Q: The target is a GrpB family protein from Streptococcus, with this sequence: MRKREMKLELYNNKWPEQYQEIKEELTKLLSGLELECHHFGSTSIKGMTSKPIIDILIFVKNINMVDTYNDSMLQSGYVAKGENGIPRRRYFVKYAKDEINHIVHIHFYEKGDPKGLQELRFRDYLKENRMAFKRYLEVKVEASEKYKDNPEAYQNHKSTVIDDINKEIAKTKAFK

The starting minibinder is: MDFLEKFRRLSEREQRLIFSLMRIESENRREGAYSAGRELAFYLFGIDPEIFRQGVAYFREEYGKEFDED

Folding the sequences together gives this model.
């Protein structure tokens, strides 16, 4: 049985363009909602080696209204996953042609949700902090080599470094 | 500074990361991603881009990776 591969690619200069194309598509699909769209995750960080998955974070006024678009999203290939373990999030996945690997992840949060805001702070910190960038890259490459066919183990391997970086972000803001 | 001198000063973890980046670049045949690993190695570690490129060529030859025919 084939499983998702945690195979990393070097940064692709076309990833920002791919994000913009998806944003335009989502704006049309969700025209009844006011959207604040952000490119986030590793493909949003110039130079970062990552899985080639475009991560998009969207703030909306009312998270429950996203559910009314699940069928329209599915018609464009975005499969609704509900909260998928994070309360008050709506998560969507678009699959590759192999129907196993992912090519787009969409995370909806209500405006002001601290979980969504923290994701953007993490992105911005890695853009501006070379040592944090290096540490995150190191752990991703290690995880991809050790847990190539195991998405859960891959994610767990990275989680400690992610937590440490988030603690740094909290301390840096408190003292600046 | 000579590549071997600079490389030997790096931690074992950093050395492994550099080799992993060379391997990943040797496997990457997409236009637009062409030089990202060599720029990253220079940005993070000061590794000469030309020396990095030679390492990529070594991995392509040593491990029998397919040449790009796309």

A: Every structure and outcome here is a computed prediction, not a laboratory measurement.

Q: Binder A57, in helix 4, has no steady target contact. What does A57S do?

A: Predicted affinity is essentially unchanged, so the starting design remains the reference. Serine makes no steady contact either.

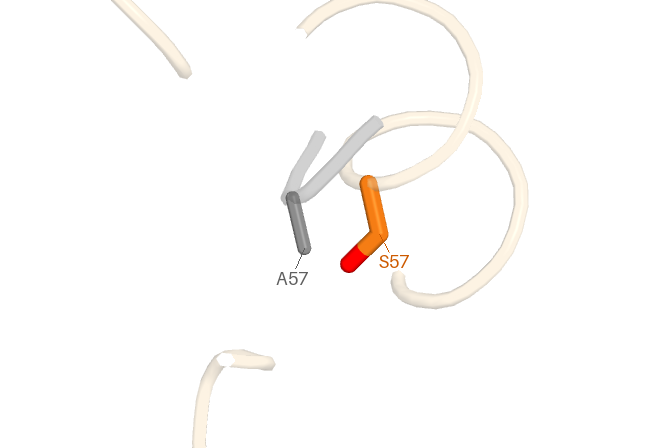
A57S, with no target residue nearby; close-ups show old side chains in gray, new ones in orange and target residues in blue. The close-ups each come from a single predicted structure, whose polar contacts are dashed; the discussion ignores those that don't recur across predictions.

Q: E25, in binder helix 2, rests against target L10. What about E25A?

A: Predicted affinity increases, and this becomes the reference. Alanine only grazes L10, but binder I24 gains contact with target L8, and binder N28 hydrogen-bonds to the L10 backbone. Removing a charge beside leucine may let the helix settle against this loop.

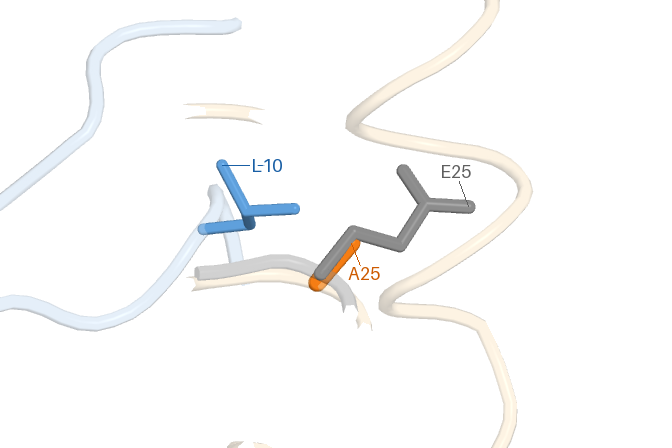
E25A beside target L10.

Q: And A25Y+N28F? Binder A25 grazes target L10, while N28 meets target E9 and the L10 backbone.

A: This is a far poorer predicted binder, with no reliable placement. Two aromatic rings may crowd the loop, and phenylalanine lacks asparagine's hydrogen-bonding amide.

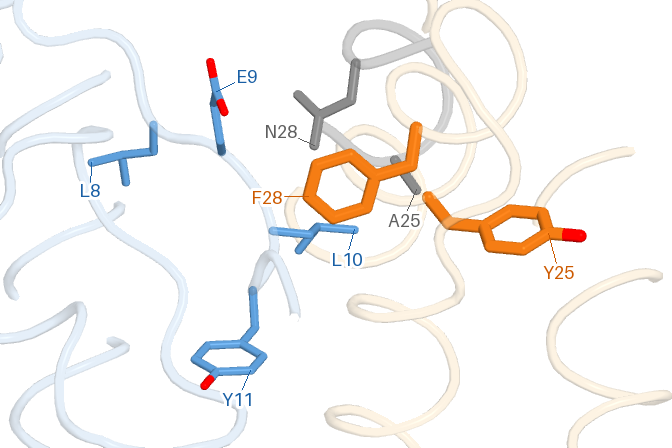
A25Y+N28F overlaid on the reference pose, with target L8, E9, L10 and Y11.

Q: Binder R13 forms salt bridges with target E138 and E142, and Y43 lies against target R130 and F133. How does R13Q+Y43Q fare?

A: Predicted affinity holds about level, and the reference stays. Q13 hydrogen-bonds to E142, and the Q43 backbone to R130. These polar contacts may offset what is lost.

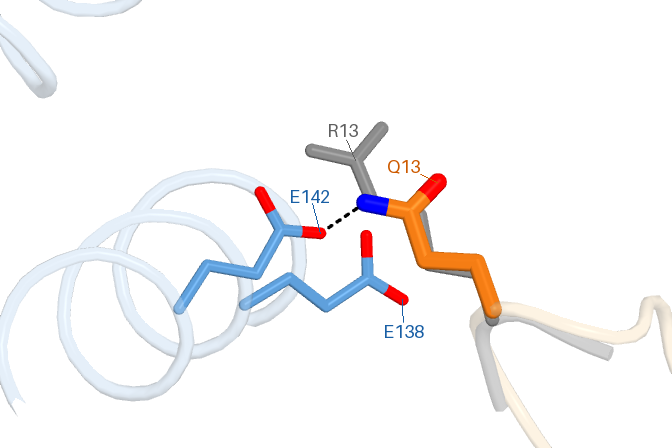
R13Q with target E138 and E142.

Q: What about R30N+A36M? Binder R30 touches target N12 and hydrogen-bonds to the backbone of L10 and Y11; binder A36 sits against Y11.

A: Predicted affinity decreases sharply, and no dependable pose emerges. Shortening the arginine could break its backbone bonds, or methionine could overfill a small space.

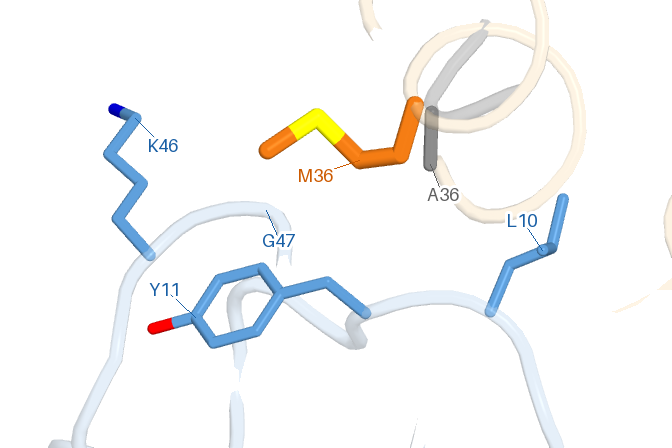
A36M among target L10, Y11, K46 and G47.

Q: Binder S20 hydrogen-bonds to target E145. What happens with S20W?

A: It is expected to reduce affinity greatly. The binder's position becomes uncertain, probably because tryptophan is too bulky to fit against the target helix.

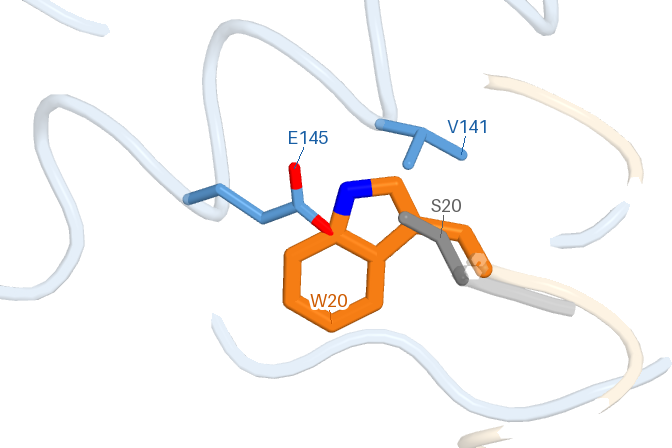
S20W overlaid on the reference pose, with target V141 and E145.

Q: And R16A+L44V? Binder R16 has no steady contact, while L44 nestles against target F133 and K134.

A: The variant is a much poorer predicted binder and cannot be placed reliably. Valine may fall short of that surface and suits helices less well, but losing R16 could also matter.

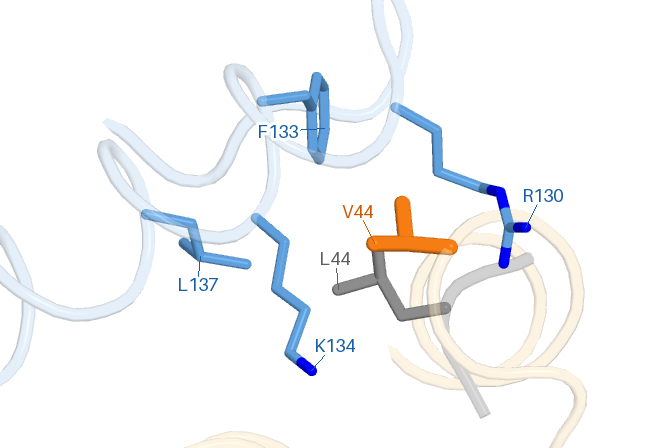
L44V overlaid on the reference pose, with target R130, F133, K134 and L137.

Q: Binder N28 touches target E9 and bonds to the L10 backbone. What does N28Q do?

A: It is expected to enhance affinity and gives the new reference. Glutamine keeps both contacts, and binder A33 reaches L10, although some contacts go, including binder R13's salt bridge to target E138. The longer amide may meet the backbone more comfortably.

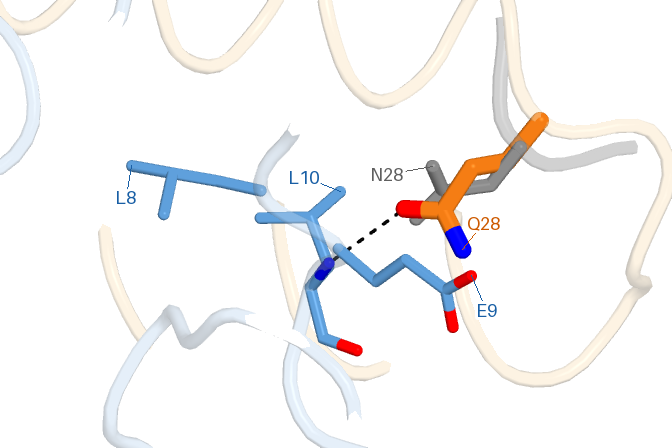
N28Q with target L8, E9 and L10.

Q: Binder L17 lies across target L137, E138 and V141. How about L17Y?

A: Predicted affinity decreases. Tyrosine keeps E138 and V141 but loses L137, suggesting that its flat ring fits this patch less well than leucine.

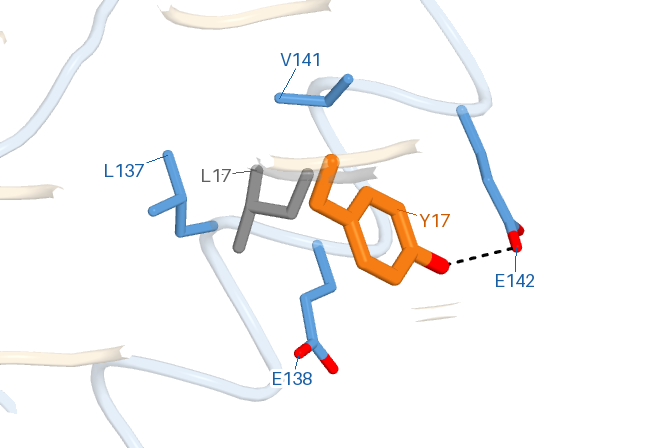
L17Y with target L137, E138, V141 and E142.

Q: What of G37L+D68V? G37, in binder helix 3, skims target L10, and D68, in a binder loop, has no steady contact.

A: This is a better predicted binder, and both edits enter the reference. Their own contacts hardly change, but binder L21 now meets target T49 and L137, and binder R13 regains its bridge to target E138. Replacing flexible glycine may steady the helix, though neither edit can be credited alone.

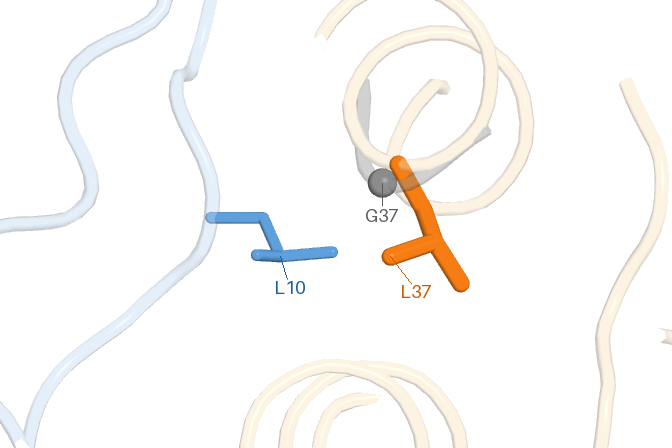
G37L beside target L10.

Q: And L17I+I24N? Binder L17 covers target L137, E138 and V141, while I24 covers target L8, E9 and L10.

A: The pair is expected to reduce affinity. Binder I17 and L21 both miss L137, and N24 trades its packing for a hydrogen bond to the L8 backbone. Lost hydrophobic contact at either site could be responsible.

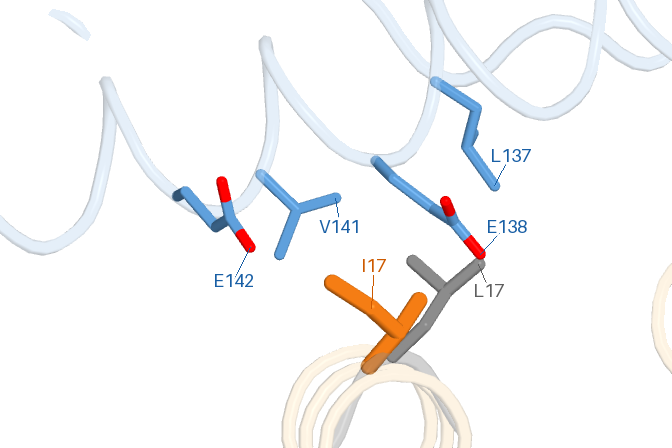
L17I with target L137, E138, V141 and E142.

Q: Binder R16 now just brushes target E142. What does R16V do?

A: Predicted affinity decreases steeply, leaving no trustworthy pose. So faint a contact doesn't explain this. The earlier variant containing R16A also lost its pose, so arginine may support the helix or complement the acidic surface nearby.

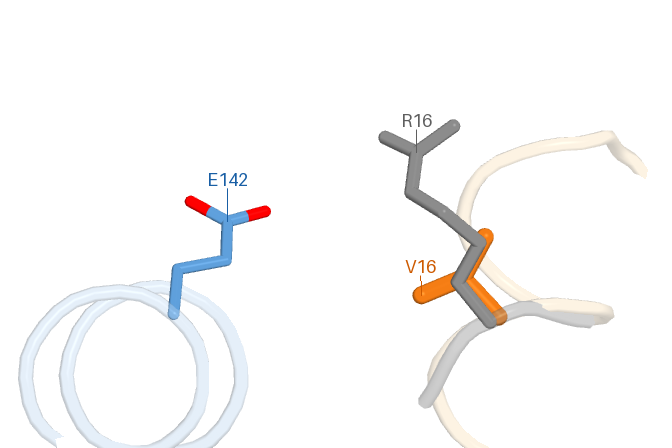
R16V overlaid on the reference pose, with target E142.

Q: Neither Y34 nor A41, in binder helix 3, contacts the target steadily. What about Y34L+A41Y?

A: Predicted affinity increases, making this the reference. Neither new residue makes steady contact, but binder L37 now presses against target L10, while binder L21 loses target L137. The effect may be indirect, through the binder's own packing.

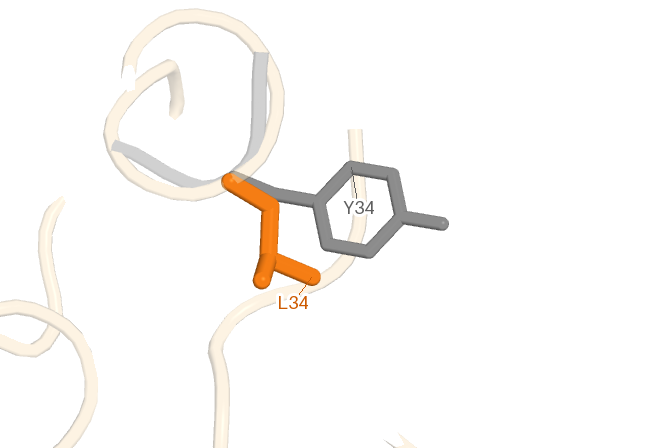
Y34L, with no target residue close enough to draw.

Q: Binder S20 still hydrogen-bonds to target E145. How does S20G fare?

A: There is little change in predicted affinity, and the reference keeps serine. Glycine only skims target V141 and E145. Given the tryptophan result, small size seems to matter more than the hydrogen bond.

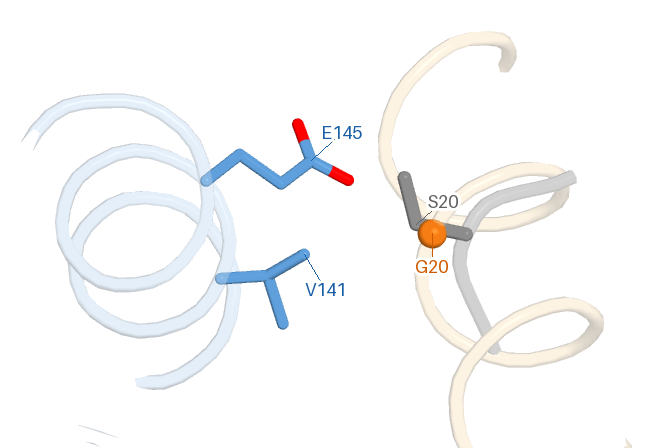
S20G with target V141 and E145.

Q: Binder A25 and L37 both rest on target L10. What happens with A25E+L37G?

A: Together they are expected to reduce affinity substantially. Glutamate still contacts L10, glycine scarcely reaches it, and binder A36 loses target Y11. The earlier E25A result suggests glutamate contributes, and losing leucine's packing may add to the cost.

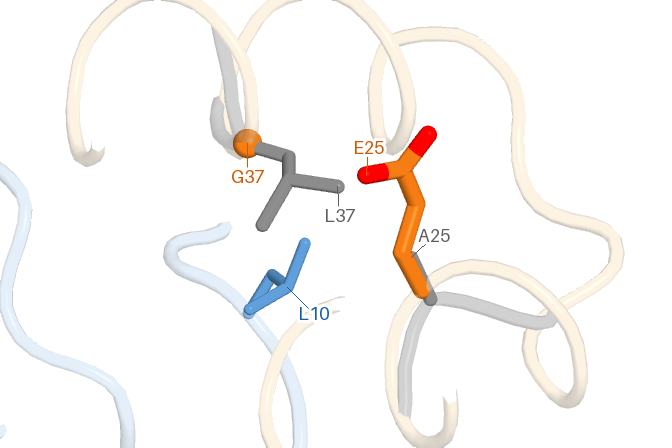
A25E+L37G around target L10.

Q: And A25I+Y43R? Binder A25 touches target L10, and Y43 touches target R130 and F133.

A: This makes a far poorer predicted binder. I25 only brushes L10. R43 keeps F133 and bonds to the backbone of target K46, but loses R130. Binder I24 and A36 lose target E9 and Y11, respectively. Crowding at the loop or charge repulsion near R130 could explain it.

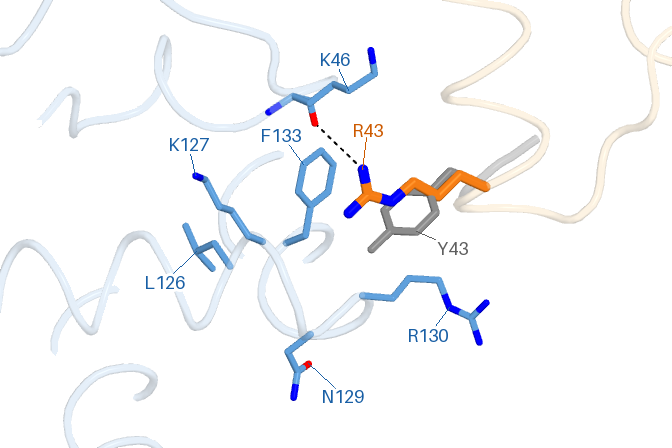
Y43R with target K46, L126, K127, N129, R130 and F133.

Q: Binder Q28 meets target E9 and the L10 backbone, and A33 lightly touches that leucine. What does Q28N+A33S do?

A: Predicted affinity is about the same, so the reference stands. N28 keeps those contacts and adds a hydrogen bond to the target L8 backbone, while S33 remains peripheral. Glutamine's earlier advantage may depend on its surroundings.

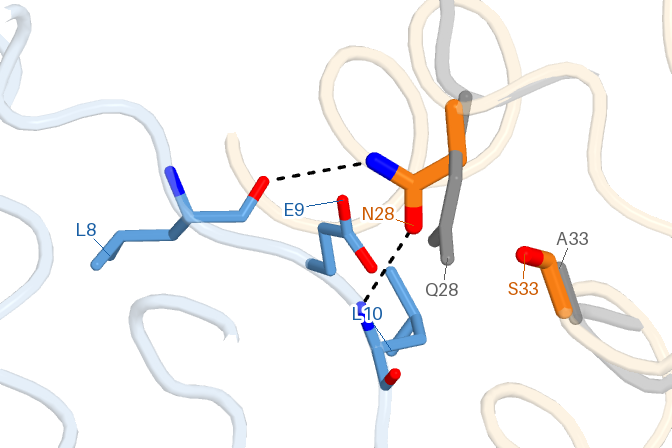
Q28N+A33S with target L8, E9 and L10.

Q: Which design is best overall?

A: The one carrying E25A+N28Q+Y34L+G37L+A41Y+D68V is a far better predicted binder than the start, with a confidently modelled interface. Its sequence is: MDFLEKFRRLSEREQRLIFSLMRIASEQRREGALSALRELYFYLFGIDPEIFRQGVAYFREEYGKEFVED

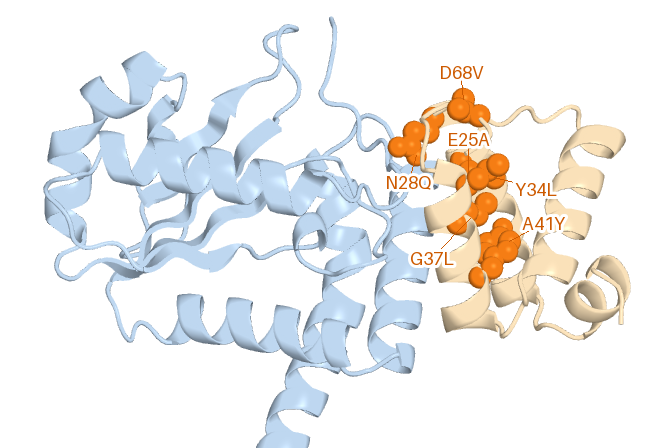
The final complex, with the target pale blue, the binder pale orange and side chains changed from the start as orange spheres.

Q: What does this target want from a binder?

A: The predictions favor a close fit around the target loop from L8 to N12. The binder supplies hydrophobic I24 and L37, small A25 and A36, and backbone hydrogen bonds from R30 and an amide at 28.

Along the target helix, they favor leucine at binder 17, reaching target L137. The best design also keeps L40, Y43 and L44 around target F133. Binder R13 and R23 pair with target glutamates and binder E14 with target K134, although glutamines at 13 and 43 are tolerated together.

They also favor keeping binder R16, despite its faint contact, and a small residue at 20. They disfavor glutamate at 25, tyrosine at 17, tryptophan at 20 and, judging only from paired edits, added bulk at 25, 28 or 36.